Modelling an antibody Fv against quinol monooxygenase

An aspartate on a helix of quinol monooxygenase, an enzyme from Actinomycetes, lay where both chains of an antibody Fv met the target. Nothing here was measured: the structures were modelled, and every statement about binding is a prediction drawn from them.

Target sequence: MATIVSATWIAIEGHEGTVAESLQSLVEATHAEPGNLVYEVYVDDAEPRVFRIFEKYVDDDAFQAHIDSPHFSEYGTLGAIPHLEGRERRTFRAL

Starting Fv: VH: EVQLVESGPALVKPTQTLTLTCSFSGFSLDEDFIAVSWIRQPPGKALEWLALIVEVKSKEYITYSSSLKTRLTISKDTSKSQVVLTMTNMDPVDTATYYCARFPLYSGPGLENLYLWGRGTLVTVSS VL: QPVLTQPPSASGTPGQRVTISCSGSSSNIDDYRVSWYQQVPGTAPKLLIYGKNNRPSGVPDRFSGSKSATSASLAISGLQSEDEADYYCAAQSRFEPTPGVFGGGTKLTVL

Numbering runs sequentially along each chain, not by an antibody scheme. Binder residues are marked VH or VL, and all others are the target's. The aspartate, Asp68, initially touched VH Ser107, VL Arg33 and VL Arg94. Each mutant was made from the current lead and compared with it.

Changing VL arginine 33 to lysine, in CDR-L1, was predicted to weaken binding sharply. Arginine had packed against Asp68, whereas lysine only grazed it. The charge was unchanged, so arginine's longer reach and broad, flat tip probably mattered.

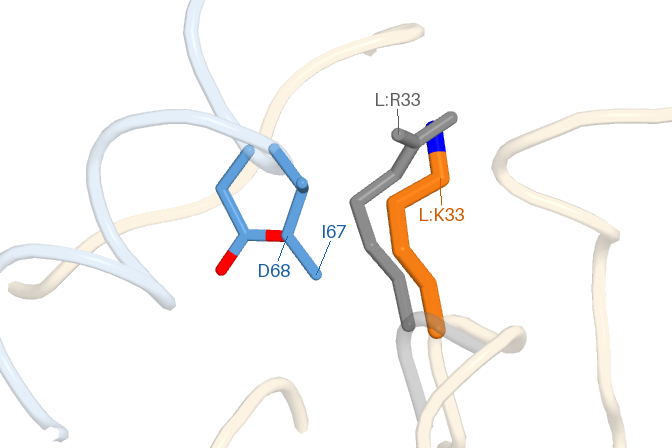
VL arginine 33 to lysine near Ile67 and Asp68, with the old side chain gray, the new one orange and target residues blue. Here and below, any dashes link polar atoms that lie close in one sampled model; a bond that most other predictions lack is treated as absent in the text.

With VH valine 56 to alanine, in CDR-H2, computed binding went down. Valine had rested against Glu74; alanine touched Leu78 instead, and VH Lys57 lost its hydrogen bond to Tyr75. The branched side chain may have helped seat this loop.

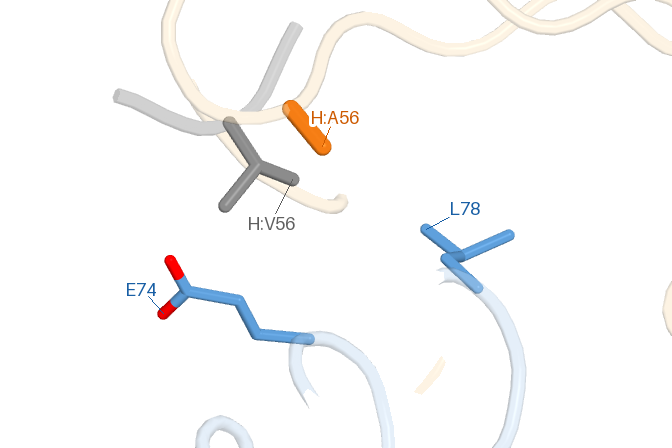
VH valine 56 to alanine, with Glu74 and Leu78.

Three replacements together, VH glutamate 55 to arginine, VL serine 93 to glycine and VL arginine 94 to tyrosine, were predicted to boost binding. VH 55 made no lasting contact in either form, and VL Gly93 only brushed Thr77. In CDR-L3, VL Tyr94 traded arginine's salt bridge to Asp68 for a hydrogen bond, while keeping the hydrogen bonds to Gln64 and Thr77 and the packing on Ile67 and Asp68. Some nearby contacts lapsed, including VL Glu96's salt bridge to Arg87. This comparison could not apportion credit, and all three replacements entered the current lead.

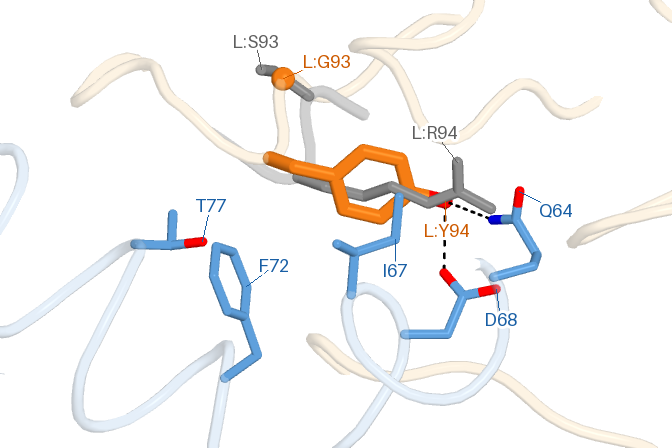
VL arginine 94 to tyrosine and serine 93 to glycine, with Gln64, Ile67, Asp68, Phe72 and Thr77.

A mutant combining VH valine 56 to threonine, VH serine 107 to phenylalanine and VL tyrosine 94 to leucine was predicted to bind much more weakly. VH Thr56 gained a hydrogen bond to Glu74, but VH Lys57 lost its bonds to Glu74 and Tyr75. VH Phe107 kept the backbone hydrogen bond to Asp68. VL Leu94, shorter and nonpolar, lost all of tyrosine's contacts and merely skimmed Ile81, a plausible part of the cost.

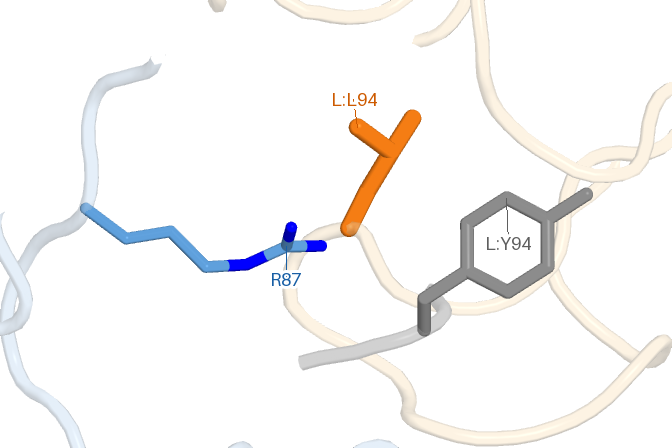
VL tyrosine 94 to leucine, with Arg87, the old binder laid onto the new pose.

Reverting VL tyrosine 94 to arginine, by itself, was predicted to diminish binding. Arginine restored the salt bridge and still reached Gln64, Ile67 and Thr77, but no longer packed on Asp68. A rigid ring with a polar tip apparently suited this spot better than a flexible, charged chain.

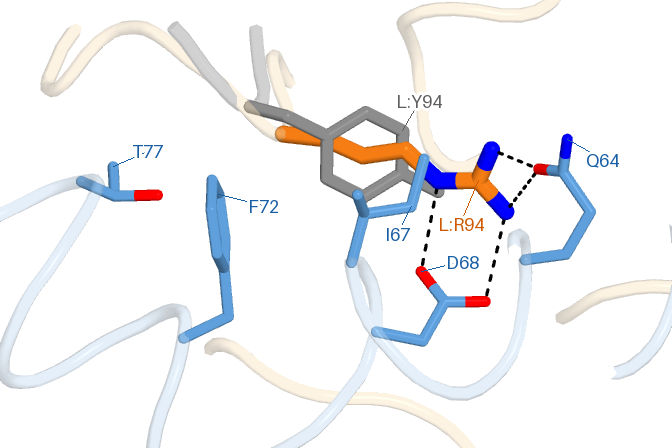
VL tyrosine 94 to arginine, with Gln64, Ile67, Asp68, Phe72 and Thr77.

For VH serine 107 to threonine, VL asparagine 28 to aspartate and VL tyrosine 94 to phenylalanine, computed binding went down steeply. VH Thr107 kept serine's contacts, while VL Asp28 lost a faint touch on Arg89. Lacking the hydroxyl, VL Phe94 stayed on Ile67 but formed no hydrogen bond to Gln64 or Asp68. That suggested the ring alone was insufficient, although VH Lys57 also let go of Tyr75.

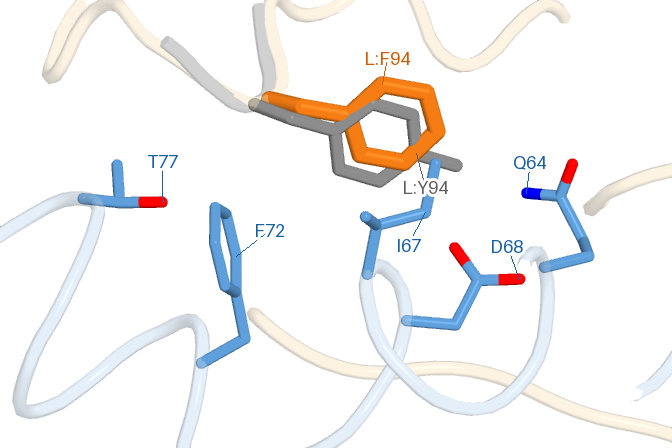
VL tyrosine 94 to phenylalanine, with Gln64, Ile67, Asp68, Phe72 and Thr77.

Replacing VL asparagine 28 with arginine, in CDR-L1, was predicted to strengthen binding. Asparagine had just reached Arg89, and arginine put a like charge close to it, which would normally repel. However, VL Asp30 gained a salt bridge to Arg89, so the benefit may have been indirect. This mutant became the current lead.

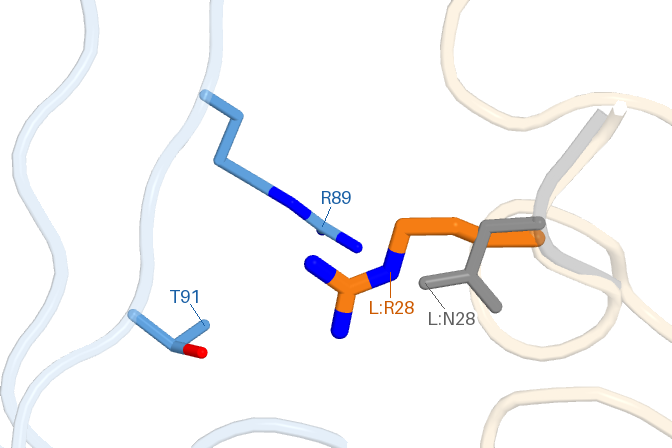
VL asparagine 28 to arginine, with Arg89 and Thr91.

Combining VH leucine 105 to phenylalanine, VL arginine 28 to asparagine and VL tyrosine 94 to arginine was predicted to weaken binding. In CDR-H3, the larger VH Phe105 added packing on Ser73 and Thr77 to that on Leu78. VL Arg94 again bridged to Asp68, but VL Asp30's bridge to Arg89 disappeared. The two reversions could have masked any benefit from the ring.

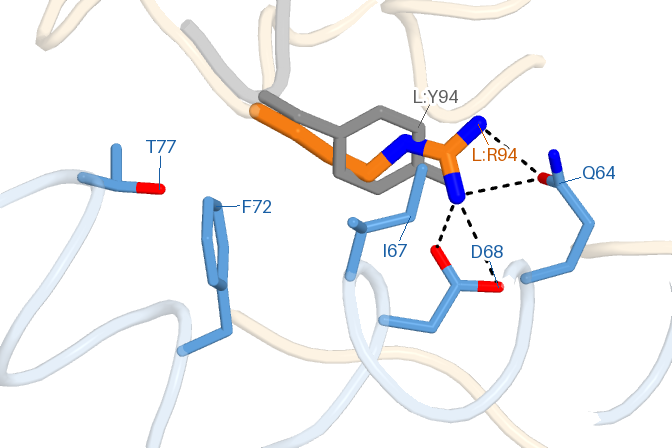
VL tyrosine 94 to arginine, shown with Gln64, Ile67, Asp68, Phe72 and Thr77.

Computed binding went down markedly with VL tyrosine 94 to histidine, phenylalanine 95 to aspartate and glutamate 96 to valine. VL His94 still hydrogen-bonded to Asp68 but missed Gln64. VL Asp95 formed a salt bridge with Arg87 but gave up packing on it and on Phe72, and VL Val96 made little contact, much like the glutamate. An ion pair was probably a poor exchange for an aromatic ring on this largely hydrophobic patch.

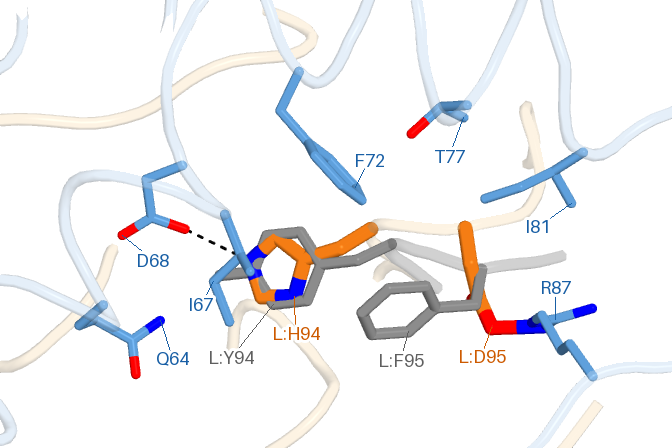
VL tyrosine 94 to histidine and phenylalanine 95 to aspartate, with Gln64, Ile67, Asp68, Phe72, Thr77, Ile81 and Arg87.

The mutant carrying VH valine 54 to glutamine, VH tyrosine 106 to methionine and VL phenylalanine 95 to aspartate was predicted to bind far more weakly. It had no reliable modelled placement, so its contacts were unknown. It removed a valine near Leu78 and two rings, one from Pro70 and the other from Phe72, Ile81 and Arg87.

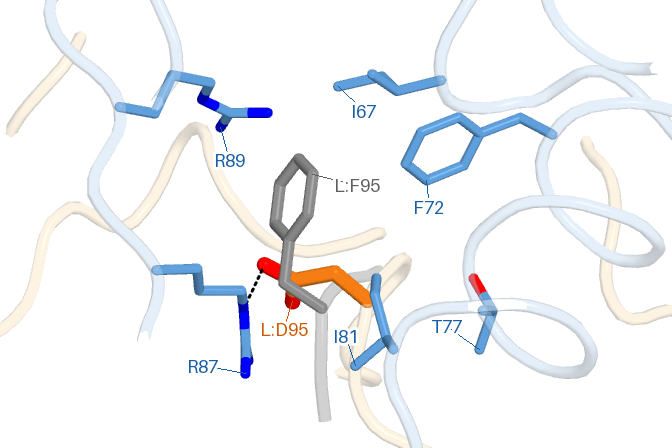
VL phenylalanine 95 to aspartate, with Ile67, Phe72, Thr77, Ile81, Arg87 and Arg89.

VL tyrosine 94 to arginine, tried alone with VL Arg28 now present, was predicted to diminish binding greatly. Arginine paired with Asp68, but the current lead's salt bridges from VL Arg33 to Asp68 and VL Asp30 to Arg89 were lost. The two arginines may have competed for one carboxylate.

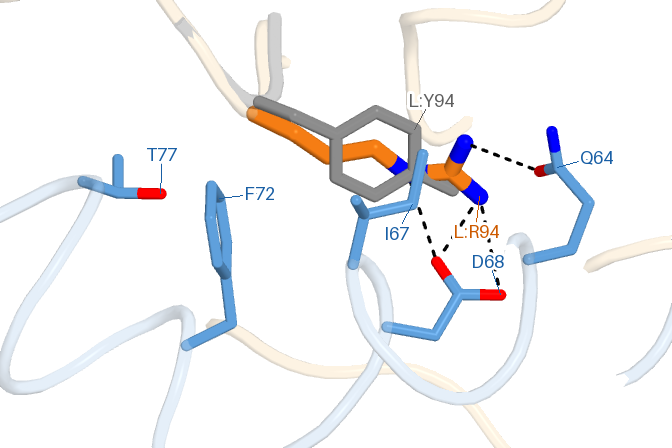
VL tyrosine 94 to arginine among Gln64, Ile67, Asp68, Phe72 and Thr77.

With VH phenylalanine 33 to glutamate, VH tyrosine 61 to tryptophan and VL proline 97 to arginine, computed binding went far down, and the complex could not be modelled with confidence. VH Phe33, in CDR-H1, had covered Pro70, Ser73 and Glu74, where a glutamate might be repelled. The other two replacements put bulkier side chains where tyrosine had met Leu78 and proline had met Pro82.

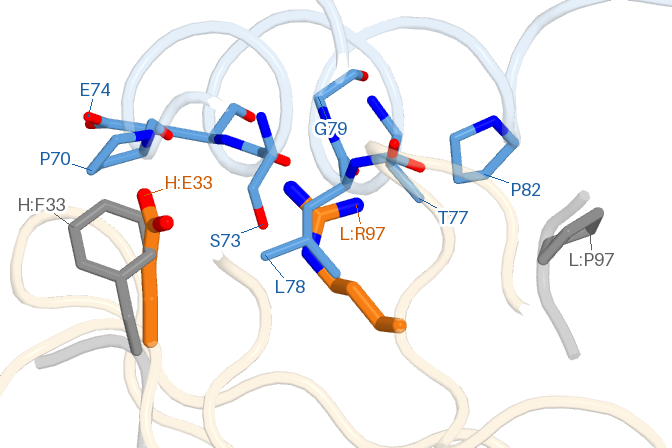
VH phenylalanine 33 to glutamate and VL proline 97 to arginine, laid onto the earlier pose, with Pro70, Ser73, Glu74, Thr77, Leu78, Gly79 and Pro82.

Together, VH tyrosine 106 to arginine, VL lysine 52 to glutamate and VL tyrosine 94 to valine were predicted to weaken binding severely. The binding geometry was uncertain. Both tyrosine rings were gone, and in CDR-L2 an acid replaced the lysine that had paired with Asp61, presumably turning attraction into repulsion.

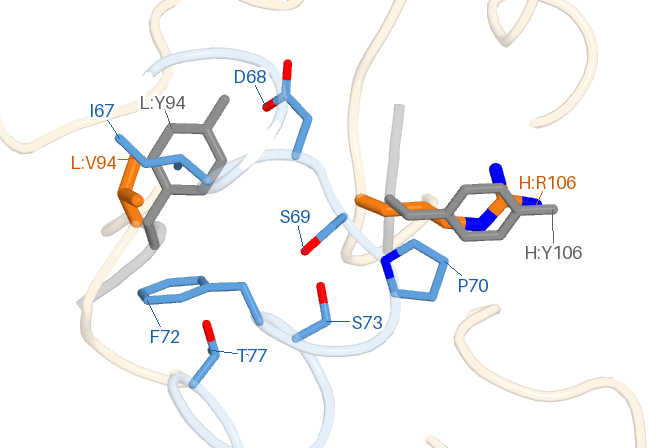
VL tyrosine 94 to valine and VH tyrosine 106 to arginine, with Ile67, Asp68, Ser69, Pro70, Phe72, Ser73 and Thr77.

A mutant with VH phenylalanine 33 to serine, VH tyrosine 106 to tryptophan and VL aspartate 31 to asparagine was predicted to bind much more weakly. No trustworthy arrangement emerged. Both rings that had lain on Pro70 were altered, and the charge that had paired with Arg89 was removed; any of these could have contributed.

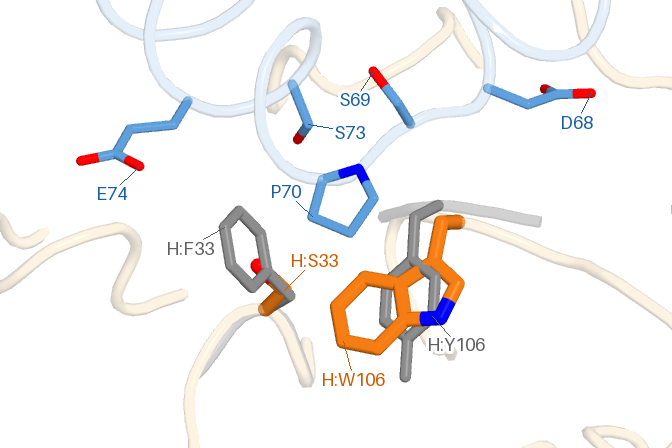
VH tyrosine 106 to tryptophan and phenylalanine 33 to serine, laid onto the earlier pose, with Asp68, Ser69, Pro70, Ser73 and Glu74.

With VH glycine 110 to glutamate and leucine 114 to valine, both in CDR-H3, computed binding went up. Neither position held a stable contact before or after. VH Ser107 gained another hydrogen bond to Asp68, while the salt bridges from VL Asp30 and VL Arg33 were lost. A subtle reshaping of the loop was possible, but the contacts did not clearly explain the gain. Both replacements joined the current lead.

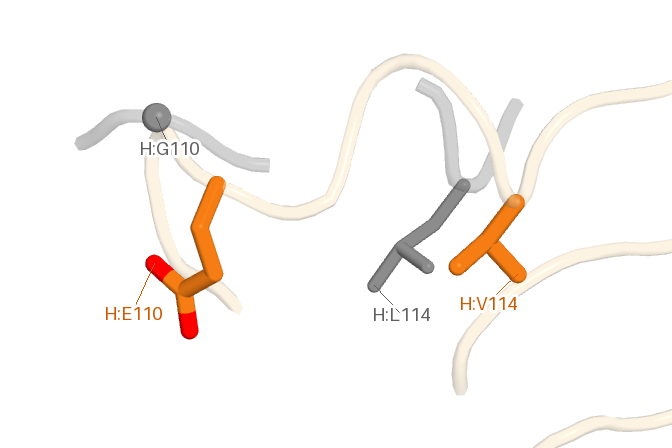
VH glycine 110 to glutamate and leucine 114 to valine, with no target residue near enough to draw.

Pairing VH tyrosine 61 to arginine with VL proline 97 to leucine was predicted to diminish binding substantially. VH Arg61 kept the packing on Leu78 and added a hydrogen bond to its backbone. VL Leu97 left Pro82 for Leu78, and VH Lys57 lost its bond to Tyr75. Crowding around Leu78, or the loss of proline's rigidity, may have been responsible.

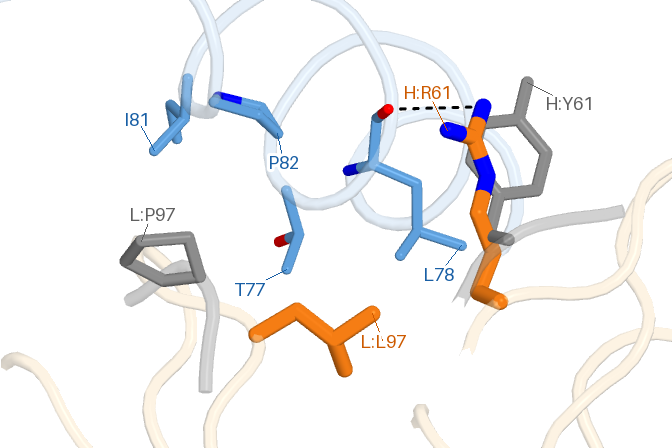
VL proline 97 to leucine and VH tyrosine 61 to arginine, with Thr77, Leu78, Ile81 and Pro82.

VH serine 107 to valine, VL isoleucine 29 to phenylalanine and VL asparagine 53 to aspartate were jointly predicted to weaken binding. Neither VL position engaged the target, before or after. VH Val107 retained the backbone hydrogen bond to Asp68 but, having no hydroxyl, lost the second one, the most visible candidate for the decline.

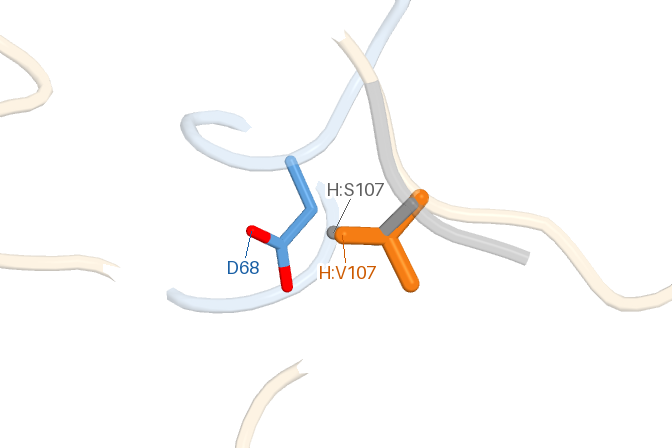
VH serine 107 to valine, with Asp68.

The best design carried VH Arg55, Glu110 and Val114 with VL Arg28, Gly93 and Tyr94. Its interface was modelled confidently, and it was predicted to bind far more tightly than the starting Fv.

Final Fv: VH: EVQLVESGPALVKPTQTLTLTCSFSGFSLDEDFIAVSWIRQPPGKALEWLALIVRVKSKEYITYSSSLKTRLTISKDTSKSQVVLTMTNMDPVDTATYYCARFPLYSGPELENVYLWGRGTLVTVSS VL: QPVLTQPPSASGTPGQRVTISCSGSSSRIDDYRVSWYQQVPGTAPKLLIYGKNNRPSGVPDRFSGSKSATSASLAISGLQSEDEADYYCAAQGYFEPTPGVFGGGTKLTVL

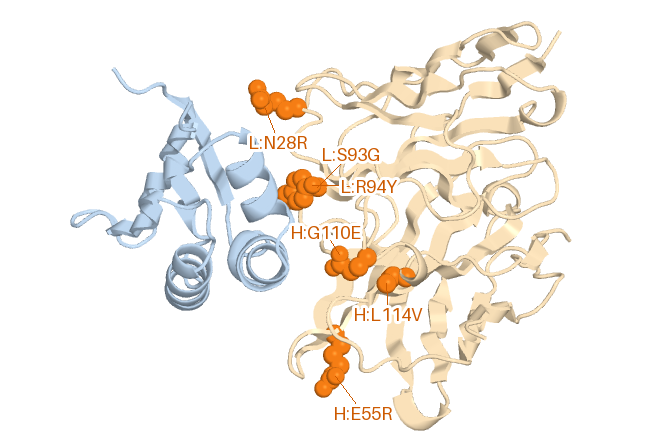
The final complex, with the target pale blue, the binder pale orange and side chains that differ from the start as orange spheres.

For this target, the predictions favored tyrosine at VL 94, packing on Ile67 and hydrogen-bonding to Gln64 and Asp68. Single replacements also supported arginine at VL 33 and VL 28, and valine over alanine at VH 56. Less directly, the models favored a small hydroxyl at VH 107 for Asp68, aromatic rings at VH 33 and 106 over Pro70, tyrosine at VH 61 on Leu78, phenylalanine at VL 95 against Phe72 and Ile81, and proline at VL 97 beside Pro82. Complementary charges completed the interface: VH Lys57 with Glu74, VL Lys52 with Asp61, VL Asp31 with Arg89 and VL Glu96 with Arg87. The predictions argued against disturbing those pairs or exchanging well-packed rings for charged side chains, even when the exchange offered a new salt bridge.